Shaping a nanobody against an archaeal DUF552 protein

The target is a DUF552 domain-containing protein from a Candidatus Aenigmatarchaeota archaeon, possibly just one domain of it.

Target sequence: MALRDFLPRKKEEVGEEEIKVIDEERVKEEEKIKIKIEKLVKSEDVDKIIRFARQMVVIVKTQELQKKDFGYMQTLIEKLKRNCKQNKIDIVGTQDGYLILAPSFVEIARE

The binder is a nanobody of 113 residues, with binding loops called CDR1, CDR2 and CDR3.

Starting sequence: DVQLVESGGGLVQPGGSLRLSCAASESISEFVAMAWYRQGPGEQRELVAVIGLGHLSKYADSVKGRFTISRDNAKNMVYLLMSNLRPEDTAVYYCNRYKGEPWGQGTQVTVSS

This is the structural model for those sequences.
């Protein structure tokens, strides 16, 4: 009797019923890899970028910040790197001054 | 932490060139801005050049057009190419993270007049 009271929440079942509404289009949309392009110029951008990078690839422009203030750039990048470690987000820099952030289910191949 | 060893200094004539090297004891993150500083006789240590992500660089006005900072992250190296050297460039040159500590021994550059 008590064991049957531990059934999964209906909210999760509603989520699966949502999938049935538009099966082919939802499956195709869910299989697409999303990439978001963001700028890093202020502290609030770090939180926003991390929120996206948990679920999708984020490309971050840093050139404006570097030109304005190298010291502030270092502070924001350190905050970003710390949050990446905490959230299992991979991060690399490019030769052109971009950062690429990838969620845990995406691998950045290096070589 | 990371040890940074400067080398490549020496005695050079005015108008001459030198290339300074900075070897790191372990990998230098590409996200960390690296810099060259110098301290002349009786002077305070001053920033000479900085290189950040994407190899963006900035220079002190006194060395613009004459000095070039570069980095090779694969070799854990930072470089300073100094051209058209002047007696005023005589100093001990230090490599470090931008606004970092502590300081290494540096490398002496002497430009004889």
């Amino acid at each position: 009797m008590a064991l049957r009271d531990f059934l999964p929440r209906k909210k999760e079942e509603v989520g699966e019923e949502e999938i049935k509404v538009i099966d082919e289009e939802r499956v195709k949309e869910e299989e697409k890899i999303k990439i978001k392009i963001e700028k890093l110029v202020k502290s609030e951008d770090v939180d926003k970028i991390i929120r996206f990078a948990r679920q999708m690839v984020v490309i971050v422009k840093t050139q404006e910040l570097q030109k304005k203030d190298f010291g502030y750039m270092q502070t924001l990048i350190e905050k970003l790197k710390r949050n990446c470690k905490q959230n299992k987000i991979d991060i690399v820099g490019t030769q052109d001054g971009y950062l690429i952030l990838a969620p845990s289910f995406v691998e950045i191949a290096r070589e | 932490d990371v040890q940074l060893v400067e080398s490549g200094g020496g005695l050079v004539q005015p108008g001459g060139s030198l290339r300074l090297s900075c070897a790191a004891s372990e990998s230098i993150s590409e996200f960390v801005a690296m810099a060259w500083y110098r301290q002349g006789p009786g002077e305070q240590r001053e920033l000479v050049a900085v290189i950040g992500l994407g190899h963006l660089s900035k220079y002190a006005d006194s060395v613009k057009g004459r000095f070039t900072i570069s980095r090779d992250n694969a070799k854990n190296m930072v470089y300073l190419l100094m051209s058209n050297l002047r007696p005023e460039d005589t100093a001990v040159y230090y490599c470090n993270r931008y606004k970092g500590e502590p300081w290494g021994q540096g490398t002496q550059v002497t430009v004889s007049s």

The site spans a helical stretch of the target, including Gln66, Phe70, Gln74, Ile77 and Lys81, and the strands and turn from Ile91 to Leu99. Numbering runs sequentially along each chain, with no antibody scheme. All structures and binding outcomes here are computed, not measured. Each step alters the baseline, the best design so far, and is compared with it.

Step 1: what does L53R+Y98S, in CDR2 and CDR3, do?

Result: predicted binding is far weaker, and no reliable pose emerges. In the baseline, binder Leu53 rests on target Gly97 and Leu99, with a backbone hydrogen bond to Gln66, while binder Tyr98 covers Phe70 and Gly71. Arginine probably brings charge to a greasy patch, and serine gives up a ring.

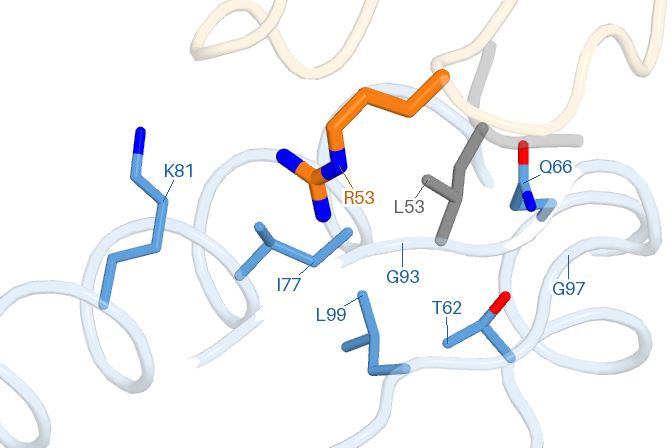
L53R overlaid on the earlier pose near target Gln66, Gly97 and Leu99, with the old side chain gray, the new one orange and the target blue. Here and below, any dashes link polar atoms that lie close in one sampled model; the text goes by what most predictions agree on, which may be fewer bonds.

Step 2: how does G54K+H55P fare in CDR2?

Result: the modelled interface deteriorates sharply, leaving the binder's placement uncertain. The original residues only graze the target's turn around Gln95, so lost contacts explain little. Replacing a flexible glycine and adding a rigid proline may distort the loop.

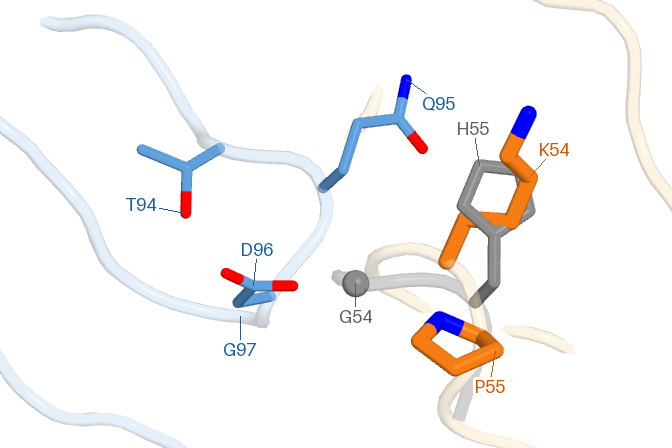
G54K+H55P overlaid on the earlier pose beside target Thr94, Gln95, Asp96 and Gly97.

Step 3: what about L53I+Y98H?

Result: predicted binding is about the same, so the baseline stays. Binder Ile53 keeps the bond to target Gln66 and the Leu99 contact, trading Gly97 for Met73 and Ile77. Binder His98 holds Phe70 but not Gly71. A hydrophobic chain and a ring seem to preserve the essentials.

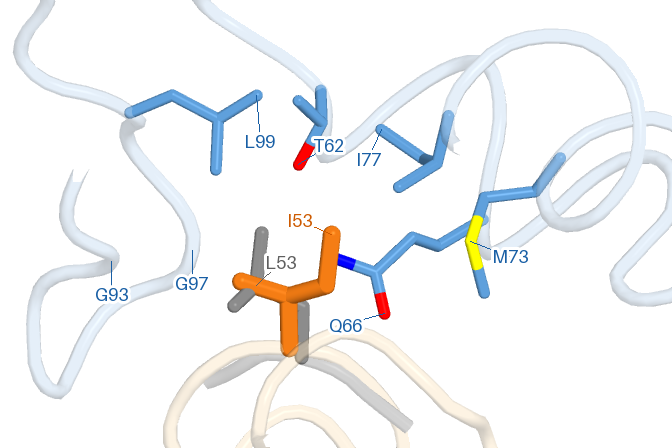
L53I among target Gln66, Met73, Ile77 and Leu99.

Step 4: what happens with E30A+F31P+A33K in CDR1?

Result: the trio is predicted to destabilize the complex severely, and the pose is unresolved. In the baseline, binder Glu30 hydrogen-bonds to the backbone of target Gly93, Phe31 nestles among Ile77, Lys81, Ile91, Val92 and Leu99, and Ala33 meets Gln74. Losing the bond, losing the ring or crowding in a lysine could each contribute.

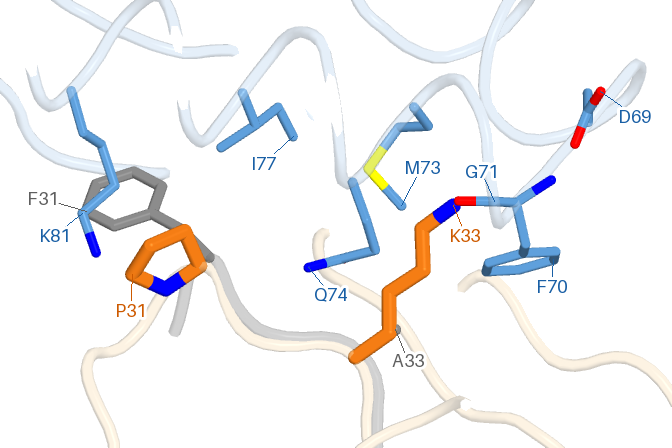
F31P and A33K overlaid on the earlier pose near target Phe70, Gln74, Ile77 and Lys81.

Step 5: does E30Q+Y98L make a difference?

Result: the modelled interface holds level, and the baseline stands. Binder Gln30 still touches target Gly93 without the hydrogen bond, and Leu98 still reaches Phe70. Apparently neither that bond nor an aromatic ring at 98 is essential.

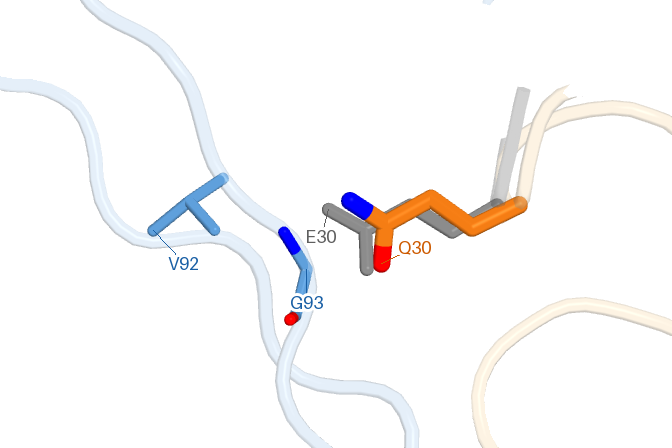
E30Q beside target Val92 and Gly93.

Step 6: where does F31R+K58S lead?

Result: predicted binding is much weaker, with no dependable pose. Arginine would replace binder Phe31 in a largely hydrophobic patch beside the target's positive Lys81, plausibly a poor match. Serine also removes the long chain that binder Lys58 lays against target Phe70.

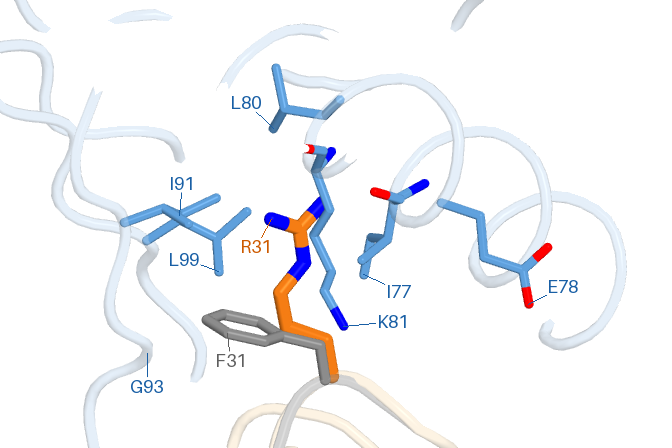
F31R overlaid on the earlier pose near target Ile77, Lys81, Ile91 and Leu99.

Step 7: how does I51V+Y98H compare?

Result: the modelled interface deteriorates badly, and the binder finds no settled position. Binder Ile51 only brushes target Phe70, and His98 is tolerated in step 3, so contacts do not explain this. Ile51 may support CDR2 from within, though it is never changed alone.

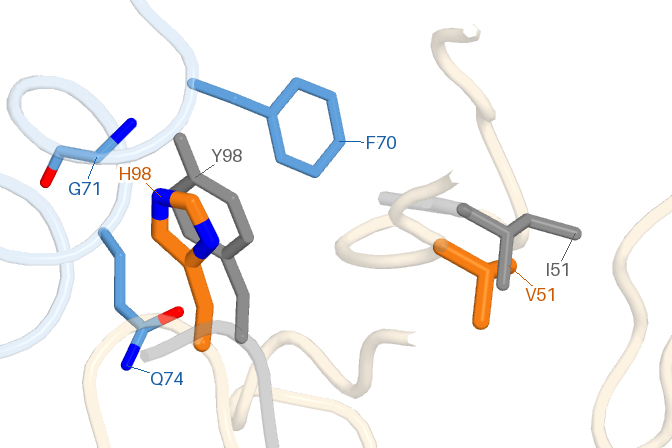
I51V+Y98H near target Phe70, Gly71 and Gln74.

Step 8: what comes of F31G+L53F?

Result: predicted binding is weaker, and the pose is doubtful. Glycine strips away the binder side chain covering target Ile77, Ile91 and Val92. A larger ring at binder position 53, near Leu99, does not appear to compensate.

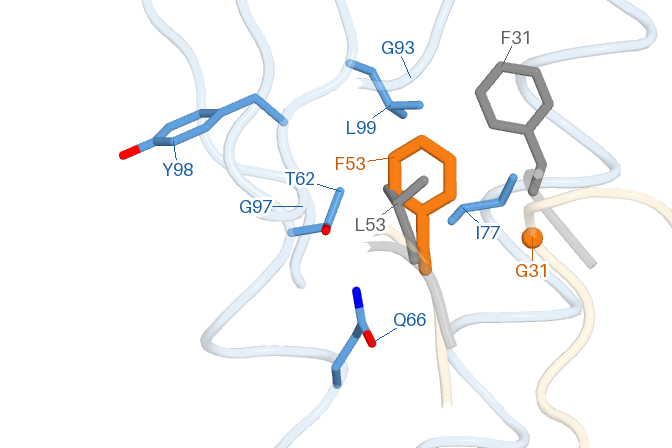
F31G+L53F near target Gln66, Ile77, Gly97 and Leu99.

Step 9: and F31V+L53N+H55T?

Result: these are predicted to destabilize the complex greatly, giving no trustworthy pose. Both binder residues that meet target Leu99 change, position 31 shrinking and 53 turning polar, which probably leaves that patch poorly covered. Binder His55 has little contact to lose.

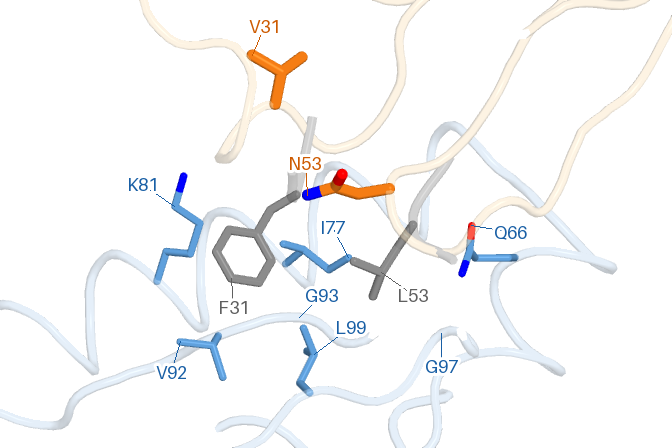
F31V and L53N overlaid on the earlier pose near target Ile77, Val92 and Leu99.

Step 10: what is the effect of L53M+Y98F?

Result: the modelled interface improves, and this becomes the baseline. The pose shifts. Binder Met53 gives up the bond to target Gln66 but lies along Ile91, Val92, Gly93 and Leu99, while Phe98 keeps Phe70 and exchanges Gly71 for Gln74.

In CDR1, binder Glu30 swaps its Gly93 bond for a backbone bond to Lys81, Val32 gains Gln74 and Ile77, and Phe31 draws away from Lys81 and Ile91. Flexible methionine may suit the strand, but neither substitution can be credited separately.

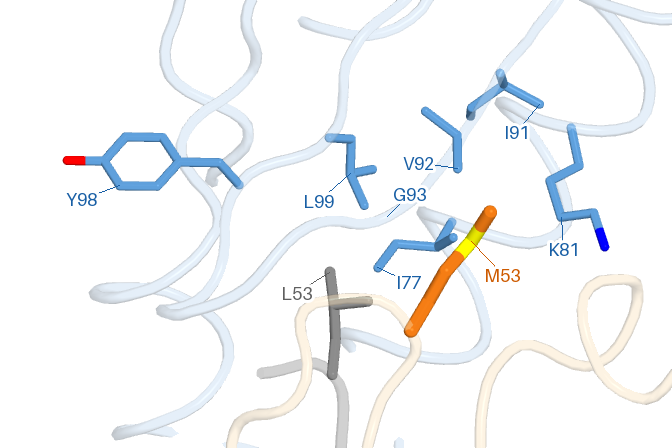
L53M beside target Ile91, Val92, Gly93 and Leu99.

Step 11: what follows from F31L+M53L+E101G, one in each loop?

Result: predicted binding is far stronger, and all three carry into a new baseline. The pose moves again. Where binder Phe31 merely skimmed target Lys81, Leu31 sits against Lys81, Ile91, Val92 and Gly93. The restored Leu53 regains the Gln66 bond and contacts Thr62, Gly93, Gly97 and Leu99.

Binder Glu30 now leans on Gly93 and Gln95, and Ala33 on Gln74, while Glu30's bond to Lys81 and Val32's new contacts disappear. The two leucines plausibly fit well side by side. Binder position 101 makes no lasting contact before or after, so its part is unexplained.

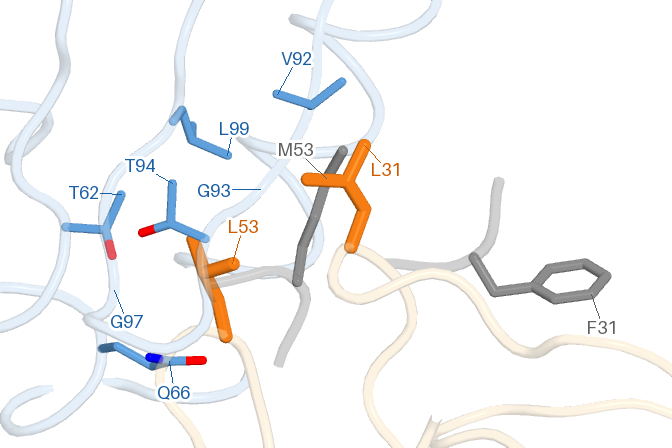
F31L and M53L near target Thr62, Gln66, Val92, Gly93 and Leu99.

Step 12: what does L31I+F98Y bring?

Result: the pair is predicted to destabilize the complex strongly, with the pose in doubt. Isoleucine branches nearer the backbone than binder Leu31 and may fit poorly against target Ile91 and Val92. Tyrosine returns a hydroxyl near Phe70, Gly71 and Gln74. The starting design accommodates Tyr98, which hints at position 31 without isolating it.

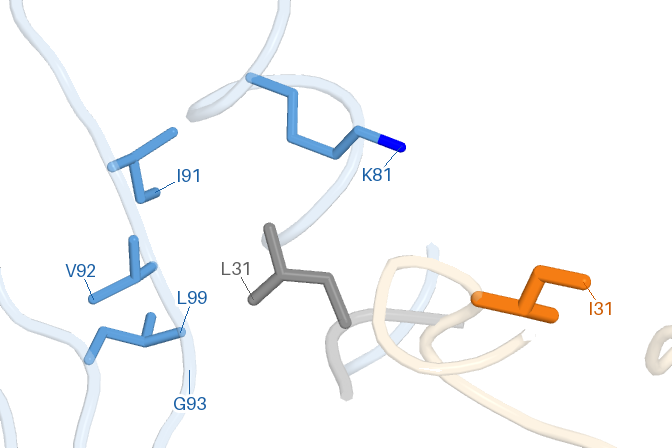
L31I overlaid on the earlier pose near target Lys81, Ile91 and Val92.

Step 13: how does V50A+K58T turn out?

Result: predicted binding is essentially unchanged, and the baseline is kept. Both smaller binder residues still touch target Phe70. Thr58 loses the contact and backbone hydrogen bond that Lys58 makes with target Lys67, suggesting these are dispensable.

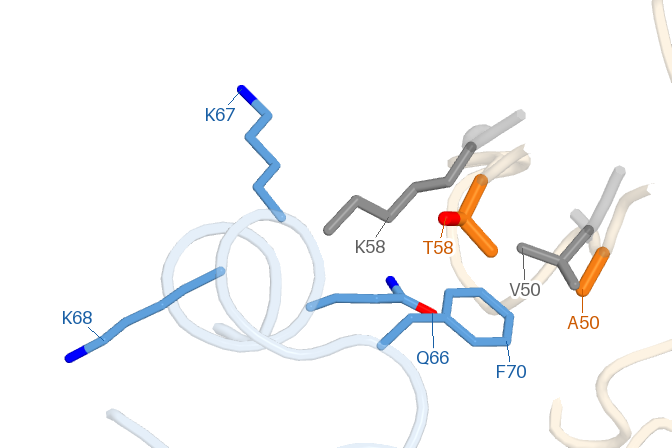
V50A+K58T near target Lys67 and Phe70.

Step 14: what about E30S+L53T?

Result: the modelled interface deteriorates markedly. Binder Ser30 hydrogen-bonds to the backbone of target Gly93, Gly54 gains a backbone bond to Thr94, and Thr53 keeps the Gln66 bond. Yet Thr53 no longer reaches Thr62 or Leu99, position 30 leaves Gln95, and binder Leu31 loses Gly93. The added bonds seem not to repay the lost packing.

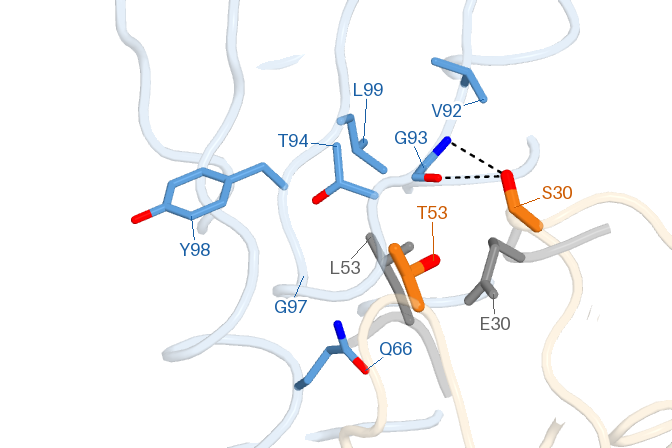
E30S+L53T near target Gln66, Gly93, Thr94 and Leu99.

Step 15: how does V50I+L53T perform?

Result: predicted binding is much weaker. Binder Ile50 touches target Phe70 as valine does, but Thr53 retains only its Gln66 bond. Binder Leu31 loses Val92 and Gly93, and Glu30 loses Gln95, although Ala33 gains a backbone bond to Gln74 and Leu56 meets Gln63. Short, polar threonine is common to this step and the previous one, making it the likely cause.

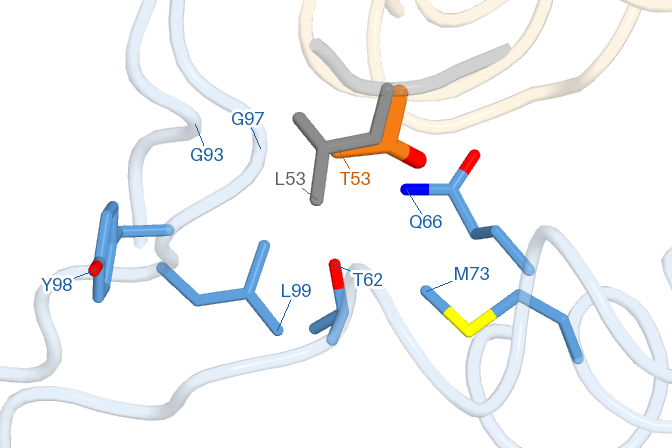
L53T near target Thr62, Gln66, Gly97 and Leu99.

Step 16: what happens with L31D+G54Y?

Result: the modelled interface scores about the same in a shifted pose, so the baseline remains. Binder Asp31 trades leucine's packing for a salt bridge to target Lys81. Tyr54 covers Ile77, Lys81, Ile91 and Leu99, whereas Gly54 only grazed the turn.

Binder Leu53 gains Ile77, Glu78 and a backbone bond to Gln74, while Glu30 leaves Gly93 and Gln95, and Ala33 leaves Phe70. Tyrosine appears to take over the hydrophobic role of position 31.

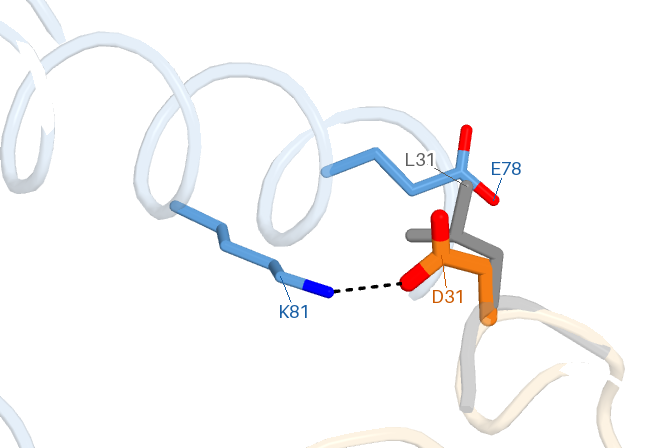
L31D near target Glu78 and Lys81, with the old binder overlaid on the new pose.

The best design is the baseline from step 11, which differs from the start by F31L+Y98F+E101G. Its predicted binding is far stronger, and its interface is modelled with confidence.

Final sequence: DVQLVESGGGLVQPGGSLRLSCAASESISELVAMAWYRQGPGEQRELVAVIGLGHLSKYADSVKGRFTISRDNAKNMVYLLMSNLRPEDTAVYYCNRFKGGPWGQGTQVTVSS

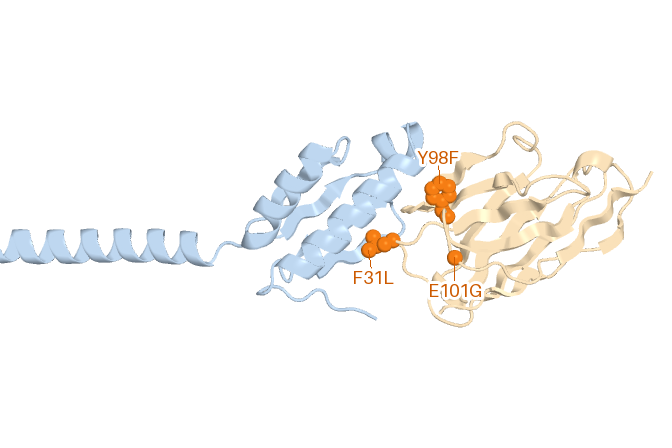
The final complex, with the target pale blue, the binder pale orange and side chains that differ from the start as orange spheres.

The predictions favor hydrophobic cover over the target's strands from Ile91 to Leu99, best supplied by leucines at binder positions 31 and 53. Position 53 also hydrogen-bonds to Gln66 through its backbone, and it accepts isoleucine or methionine in the combinations tried. Aspartate at 31 holds level when paired with Tyr54, in a different pose.

On the helix, target Phe70 is surrounded by binder positions 33, 50, 58 and 98. The best design uses small Ala33 and Val50, long Lys58 and aromatic Phe98, though 50 and 58 tolerate smaller residues together. Binder Glu30 and Leu56 line the edges.

Since substitutions always come in groups, the warnings are inferences. The predictions argue against arginine, threonine or asparagine at 53, and against arginine, proline, glycine, valine or isoleucine at 31. They also counsel caution with Ile51 and with proline at 55, and they disfavor trading hydrophobic packing for extra hydrogen bonds.